Researcher: A phenylalanine on one of the target's strands lies where the nanobody's CDR loops converge. The target is a phage tail terminator family protein from Eubacteriales, possibly a single domain of it.

Target sequence: MNTDQIMARVKEIISAAFPGEPIFVDRLPKDFQRPSFALELQKEAFADLNIALVQKTVTVLVTGFVAVNAYYDSSREELNRRQDRLMELFAGPSIRVDDRHPTVTANKGTGAPDFCEVQVTFSWSDTRPGYHDPDDMTDPVSASVPKIENYEGNINSSARNASGRTI

Starting nanobody: QVQLQESGGGLVQPGGSLRLSCAASGSDFRIKMMGWYRQDPGKGRELVALIYTEDATNYAGSVKGRFTISRDNAKNTVYLEMSSLKPEDTAVYYCNAAARRPNEFTQAFWGQGTQVTVSS

The predicted pose of the binder on its target:
Amino acid sequence: MNTDQIMARVKEIISAAFPGEPIFVDRLPKDFQRPSFALELQKEAFADLNIALVQKTVTVLVTGFVAVNAYYDSSREELNRRQDRLMELFAGPSIRVDDRHPTVTANKGTGAPDFCEVQVTFSWSDTRPGYHDPDDMTDPVSASVPKIENYEGNINSSARNASGRTI
Amino acid sequence: QVQLQESGGGLVQPGGSLRLSCAASGSDFRIKMMGWYRQDPGKGRELVALIYTEDATNYAGSVKGRFTISRDNAKNTVYLEMSSLKPEDTAVYYCNAAARRPNEFTQAFWGQGTQVTVSS
């Protein structure tokens, strides 16, 4: 699971809830349409849990644009409804992304007169890059390394013969 | 904090032109959007023009084709070029900025306003 998959999942969720509204990723076109959304990766942080695991945190900033009108007050009502709907979409404790279920939190900001903001933070743990658990036989590197185990008497070299002759 | 300093307002005849400027200052903030609103006495503030960091712009229908918003990133300054001015453009014009510190939500900042009067 990576940041591109998280961004795509956020876009998918918003698109399903707001059909027909454009969702821009990272850049706004010069004459961008309203109402609409913009997504940007705001933060990415890694912290070691142990030798095998890294805690990963990704924050996506969701900007919700409303139609531009001649009066500030009508835009405020639309902004509040749009922001509350975004909060509802990300209210659950986790969201499936690819084959993982990161924990999810959402926080809302005050925004500006023509847009609202919600931060959606995903958190999960992952295997440290390059780490291979020597006992995990589902890992191709670990599975390719021969292991010698003393089960059921299939012994070629070890202590069985130590009792006198191994010698 | 972001501080906004407006200038360029004044009295002008119908059909005339003015250029408004708004300089933003403040440490640790990155500006997402700057723009102009205007207010007639006894009414709410009306959107005039917005410009984002990507040079994306929006205009109120009443000023489209007559007003142009632009920015100078080196100076954190936004400009409103107003041409073909009409008496109905008379208002107090307010600079607005939406800015944030890294990893924080955006905050809105307002200037003190500059008077534009279009009269014979």
């Amino acid at each position: 699971m990576n940041t591109d998959q998280i961004m795509a999942r956020v876009k998918e969720i918003i698109s399903a809830a707001f059909p027909g509204e454009p969702i821009f990723v990272d850049r706004l076109p010069k004459d961008f349409q309203r109402p609409s959304f913009a997504l940007e990766l705001q933060k990415e942080a890694f912290a070691d849990l142990n030798i095998a695991l890294v805690q990963k945190t990704v924050t996506v900033l969701v900007t919700g644009f409303v139609a531009v009108n001649a009066y500030y007050d009508s835009s405020r009502e639309e902004l509040n409804r749009r922001q509350d709907r975004l909060m509802e979409l990300f209210a659950g404790p986790s969201i499936r992304v690819d084959d993982r279920h990161p924990t999810v939190t959402a926080n809302k900001g005050t925004g500006a007169p023509d847009f609202c903001e919600v931060q959606v933070t995903f958190s999960w743990s992952d295997t440290r890059p390059g780490y291979h658990d020597p006992d995990d036989m589902t890992d191709p590197v670990s599975a390719s390394v021969p292991k010698i185990e003393n089960y059921e008497g299939n012994i070629n070299s070890s202590a069985r013969n130590a009792s006198g002759r191994t010698i | 904090q972001v501080q906004l300093q407006e200038s360029g307002g004044g009295l002008v005849q119908p059909g005339g032109s003015l250029r408004l400027s708004c300089a933003a200052s403040g440490s640790d903030f990155r500006i997402k959007m700057m723009g102009w609103y205007r207010q007639d006495p006894g009414k709410g503030r009306e959107l005039v023009a917005l410009i984002y960091t990507e040079d994306a712009t929006n205009y109120a229908g009443s000023v489209k084709g007559r007003f142009t918003i632009s920015r100078d990133n080196a100076k954190n300054t936004v400009y409103l070029e107003m041409s073909s001015l009409k008496p109905e453009d008379t208002a107090v014009y307010y600079c607005n900025a939406a800015a944030r510190r890294p990893n924080e939500f955006t905050q809105a900042f307002w200037g003190q306003g500059t008077q534009v009067t279009v009269s014979s």

How should I read what follows?

Modeller: Every structure and every effect on binding is computed, not measured. Numbering runs sequentially along each chain, with no antibody scheme. That phenylalanine is the target's Phe115. Changes always refer to the binder, and each mutant is made from and compared with the reference, the best design so far.

Researcher: Does the Asp55→Gln mutant bind less or more avidly than the starting design?

Modeller: About equally, by prediction, so the reference stays. Either side chain at this CDR2 position only grazes the target's Lys30, which may be why the charge matters little. Elsewhere, binder Arg30 gains a salt bridge to target Glu40 and binder Arg100 meets target Leu61, without evident benefit.

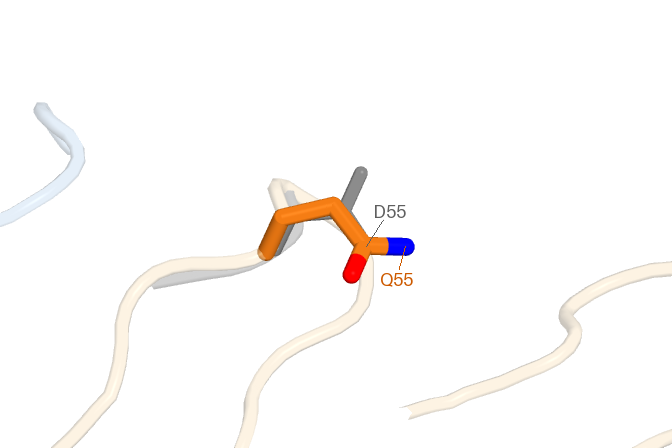
Asp55→Gln, with no target residue near enough to draw; close-ups show the old side chain in gray, the new in orange and target residues in blue. Each close-up shows one of several predicted models, with close polar atoms joined by dashes; the text counts only contacts that most of the models share.

Researcher: Would you expect Ala56→Pro/Asn58→Arg to help the binder engage?

Modeller: No, it should hinder engagement, and we drop it. In CDR2, proline keeps alanine's contact with target Leu28 but trades Phe32 for Pro29. Arginine gives up asparagine's contact with target Phe32 and its hydrogen bond to Arg34. It gains a salt bridge to target Asp114, but puts a positive charge beside Arg34. Repulsion and lost packing could both contribute.

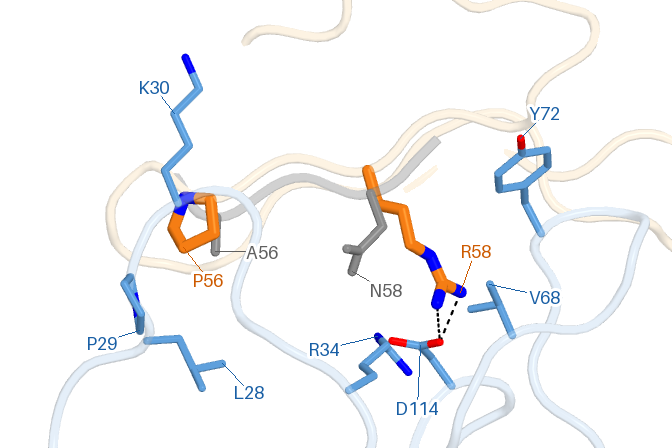
Ala56→Pro/Asn58→Arg with target Leu28, Pro29, Arg34, Val68 and Asp114.

Researcher: Is Tyr52→Asn/Arg100→Asn harmful or helpful?

Modeller: Neither, the predictions suggest, so the reference stands. Tyr52 in CDR2 rests against target Leu28, Phe32, Phe65 and Phe115 and hydrogen-bonds to Arg34 and Asp114, whereas asparagine just brushes Leu28. In CDR3, Arg100's salt bridge to target Glu40 also goes. A new salt bridge from binder Glu54 to target Arg27 may compensate, but the contacts don't readily explain such tolerance.

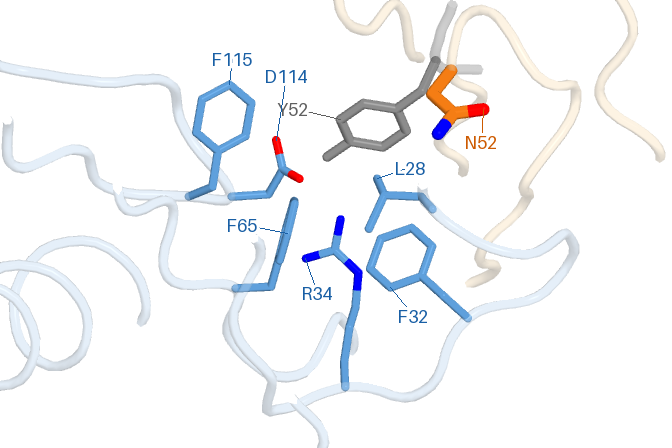
Tyr52→Asn with target Leu28, Phe32, Arg34, Phe65, Asp114 and Phe115.

Researcher: Should Asn103→Tyr be considered a downgrade?

Modeller: No, a predicted upgrade, and it becomes the reference. Both residues at this CDR3 position lie against target Lys43 and make a backbone hydrogen bond to Gln119. A ring might cover the lysine's hydrocarbon stem better, but no new contact accounts for the gain.

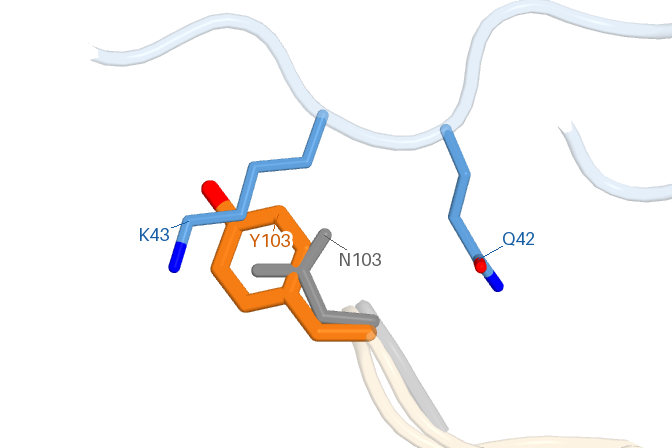
Asn103→Tyr beside target Gln42 and Lys43.

Researcher: Does Tyr103→Ser bind less or more avidly than that reference?

Modeller: About equally in the model, and we keep tyrosine. Serine loses the packing on target Lys43 while preserving the backbone bond to Gln119. That argues against the ring being necessary, and leaves tyrosine's advantage over asparagine unexplained.

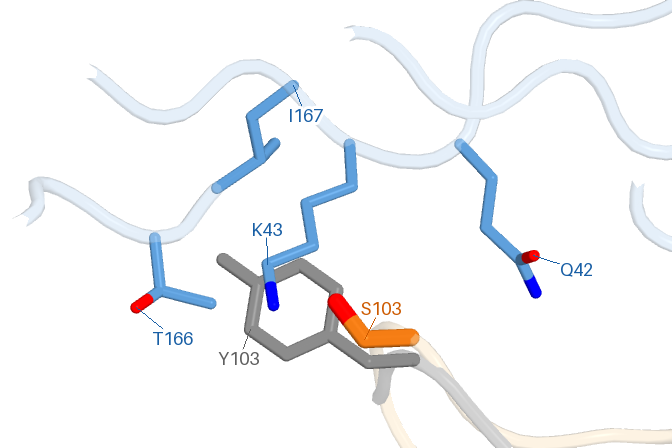
Tyr103→Ser with target Gln42, Lys43, Thr166 and Ile167.

Researcher: Would you expect Thr53→Ser/Thr106→Ser to help?

Modeller: Yes, it should help greatly, and this mutant is the new reference. Position 53 in CDR2 has no lasting target contact before or after. At 106 in CDR3, serine does what threonine does, touching target Phe115 and hydrogen-bonding to Glu117 through both backbone and side chain. Each change removes a methyl group, perhaps letting the loops settle more easily, but the contacts show no cause and neither change can take the credit alone.

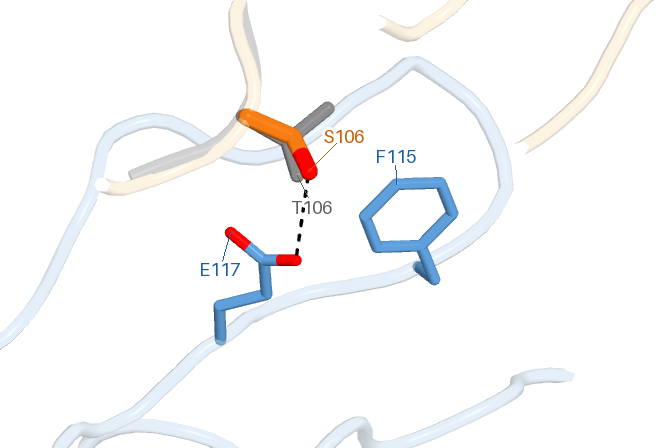
Thr106→Ser with target Phe115 and Glu117.

Researcher: Is Ala56→Phe/Ser106→Ala harmful or helpful?

Modeller: Very harmful, by prediction, so it is discarded. The model finds no reliable placement for the binder, leaving no new contacts to read. Phenylalanine may be too bulky where Ala56 meets target Leu28 and Phe32, while alanine at 106 lacks the hydroxyl that bonds to target Glu117. Either could be responsible.

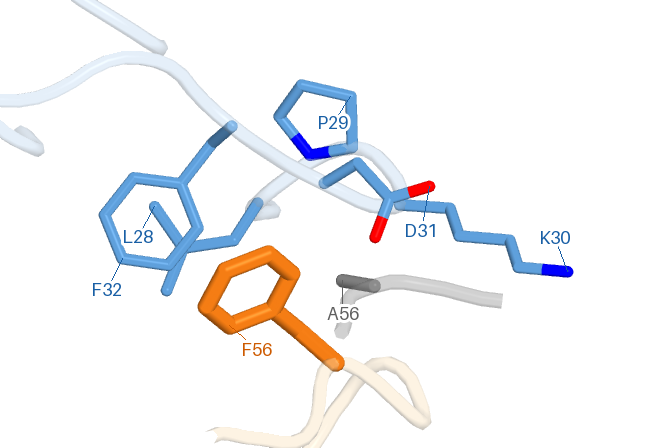
Ala56→Phe beside the target loop from Leu28 to Phe32.

Researcher: Is Tyr103→Arg/Ser106→Lys a downgrade?

Modeller: Yes, a large predicted downgrade, and the reference stays. In the reference, Tyr103 touches target Gln42 as well as Lys43 and Gln119, and Ser106 holds Glu117 and Phe115. Neither replacement keeps a stable contact, and binder Arg100 and Glu104 lose their bonds to target Glu40 and Gln42. Lysine might seem a natural partner for Glu117, but it may be too long to fit where serine sits.

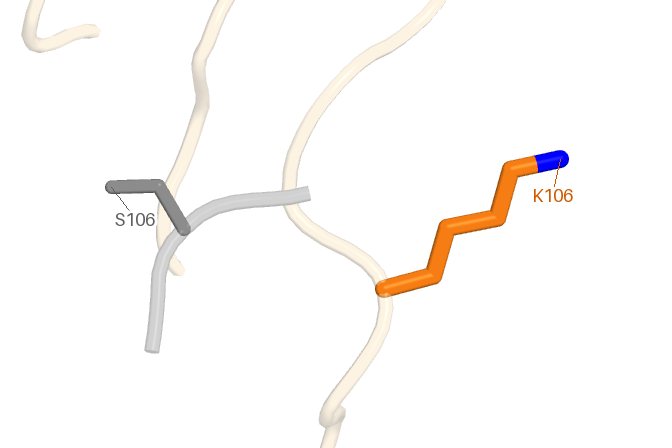
Ser106→Lys, with the old binder laid onto the new pose and no target residue near enough to draw.

Researcher: Does Tyr52→Ile bind less or more avidly?

Modeller: Less avidly, the model predicts, so tyrosine stays. Isoleucine still reaches target Leu28, Phe32 and Phe65, but loses Phe115 and the hydrogen bond to Asp114. Asparagine loses more and is tolerated in its double mutant, so the trouble may lie in isoleucine's branched, nonpolar shape.

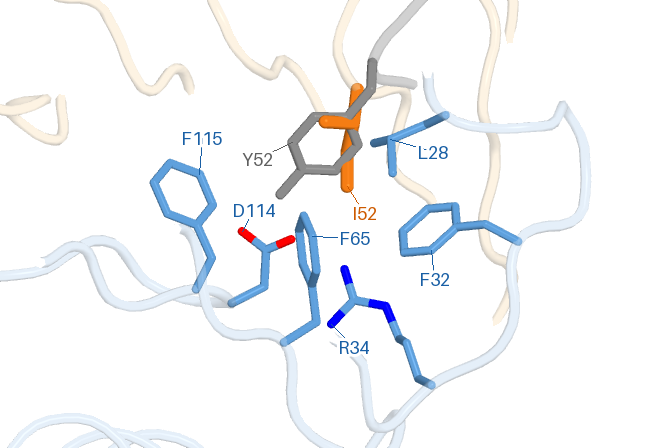
Tyr52→Ile with target Leu28, Phe32, Phe65, Asp114 and Phe115.

Researcher: Would you expect Tyr103→Val to help?

Modeller: No, it should hinder engagement severely, and we set it aside. Tyrosine's contacts with target Gln42, Lys43 and Gln119 give way to a complex the model cannot place with confidence. Since serine is tolerated, smaller size is an unlikely cause. Valine branches right next to the backbone, which might disturb the turn of CDR3.

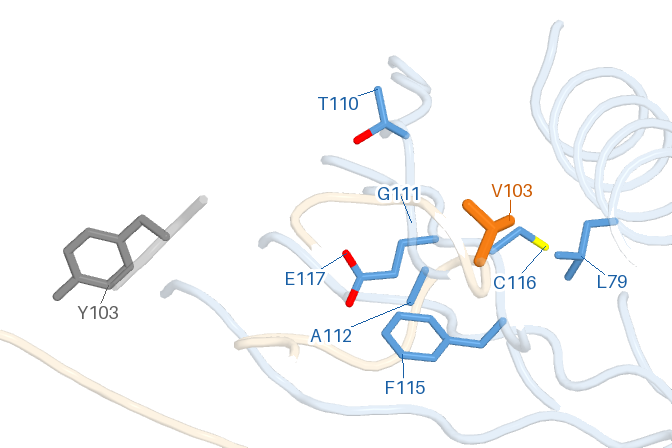
Tyr103→Val, laid onto the earlier design's pose, with target Thr110, Ala112, Phe115 and Glu117 among the residues drawn.

Researcher: Is Tyr103→Phe harmful or helpful?

Modeller: Neither, as modelled, and the reference is unchanged. Phenylalanine no longer touches target Gln42 but keeps the Lys43 packing and the backbone bond to Gln119. Tyrosine's hydroxyl therefore seems dispensable.

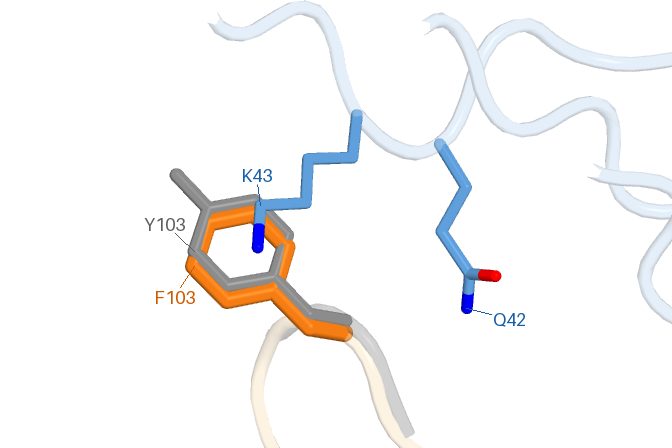
Tyr103→Phe beside target Gln42 and Lys43.

Researcher: Should Phe105→Tyr/Ala108→Ile count as a downgrade?

Modeller: Yes, a predicted downgrade, so it isn't kept. Phe105 in CDR3 nestles among target Leu61, Asn107, Lys108, Gly109, Glu117, Val118 and Gln119. Tyrosine touches only Lys108, Gly109 and Thr110, as though its hydroxyl displaces the ring from a snug site. Isoleucine keeps alanine's contact with target Ala112, while binder Asn96 loses target Pro113. The displaced ring is a plausible cause, though the changes aren't separated.

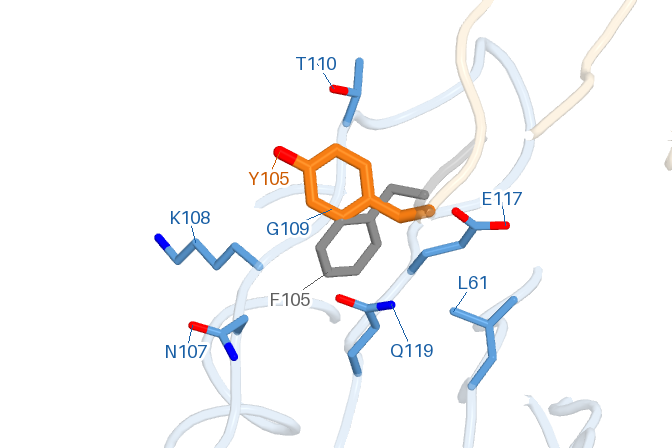
Phe105→Tyr with target Leu61, Asn107, Lys108, Gly109, Thr110, Glu117 and Gln119.

Researcher: Does Tyr52→Ser/Tyr103→Arg bind less or more avidly?

Modeller: The prediction is about equal, so the reference holds. Serine abandons tyrosine's hydrophobic patch and its bond to target Asp114, only skimming Leu28. Again a small polar residue is tolerated at 52 in a double mutant. Arg103 preserves the contacts with target Gln42, Lys43 and Gln119, which points to Lys106 as the likelier problem in the earlier pairing.

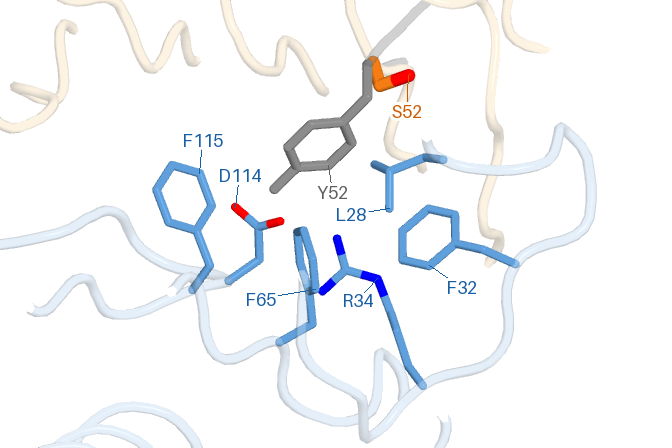
Tyr52→Ser with target Leu28, Phe32, Phe65, Asp114 and Phe115.

Researcher: Would you expect Glu104→Asn/Ala108→Tyr to help?

Modeller: No, it should hinder engagement, and we leave it out. Asparagine retains glutamate's backbone bond to target Gln42, though the charge is gone. Tyrosine extends alanine's contact from target Ala112 to Pro113, and binder Asn96 loses Pro113, just as it does alongside Ile108. Bulk at 108 may crowd this part of CDR3, but both mutants carry another change.

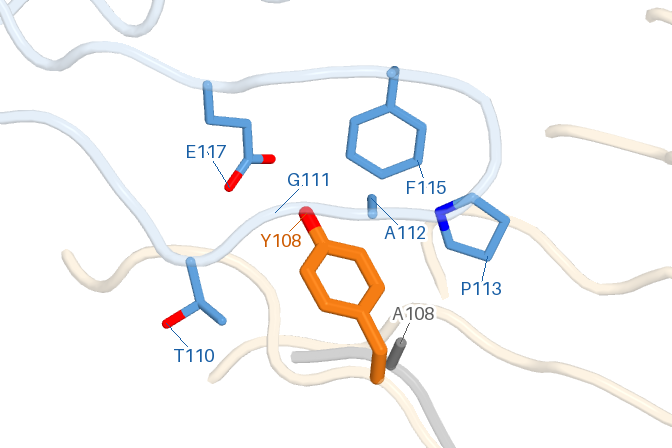
Ala108→Tyr with target Ala112, Pro113 and Phe115.

Researcher: Is Ala56→Asp/Asn96→Asp harmful or helpful?

Modeller: Strongly harmful, according to the prediction, and it is rejected. No trustworthy binding arrangement emerges. In the reference, Ala56 lies against target Leu28 and Phe32, and Asn96, at the base of CDR3, against target Pro113. Burying a negative charge against either nonpolar surface could be costly.

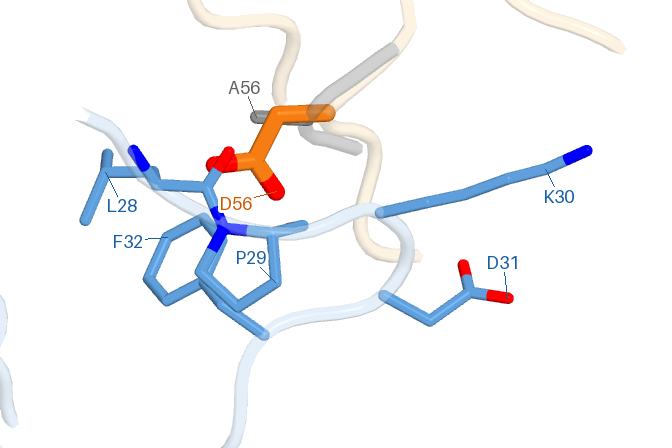
Ala56→Asp, laid onto the earlier design's pose, beside the target loop from Leu28 to Phe32.

Researcher: Which design comes out best overall?

Modeller: The one carrying Thr53→Ser/Asn103→Tyr/Thr106→Ser. It is predicted to bind far better than the start, with a confidently modelled interface.

Final sequence: QVQLQESGGGLVQPGGSLRLSCAASGSDFRIKMMGWYRQDPGKGRELVALIYSEDATNYAGSVKGRFTISRDNAKNTVYLEMSSLKPEDTAVYYCNAAARRPYEFSQAFWGQGTQVTVSS

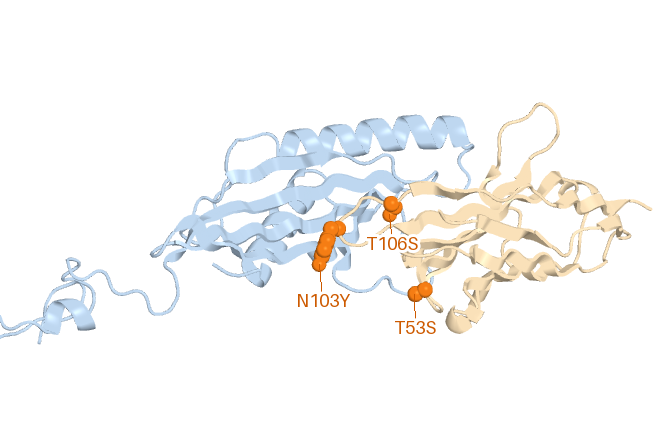
The whole final complex, with the target pale blue, the binder pale orange and side chains that differ from the start as orange spheres.

Researcher: So what does this target want from a binder?

Modeller: The predictions favor a CDR3 lying closely along the target's strands, with backbone bonds from 103, 104 and 106 to target Gln119, Gln42 and Glu117. They favor phenylalanine at 105 and a small hydroxyl-bearing residue at 106, with serines at 53 and 106 best as a pair. Position 103 accepts tyrosine, phenylalanine, serine and, in one pairing, arginine.

Around target Phe115, the best design keeps Lys32, which forms a salt bridge with target Glu117, and Ala98, while framework Tyr37 and Trp110 cover target Pro113. None of those is varied. In CDR2, the predictions favor Ala56 and Asn58 against the target's Leu28 to Arg34 loop, and Tyr52 appears less essential than its contacts suggest.

The clearest things to avoid are valine at 103 and isoleucine at 52. On the weaker evidence of paired changes, the predictions also disfavor bulk at 56 and 108, proline at 56, aspartate at 56 or 96, arginine at 58, tyrosine at 105, and alanine or lysine at 106.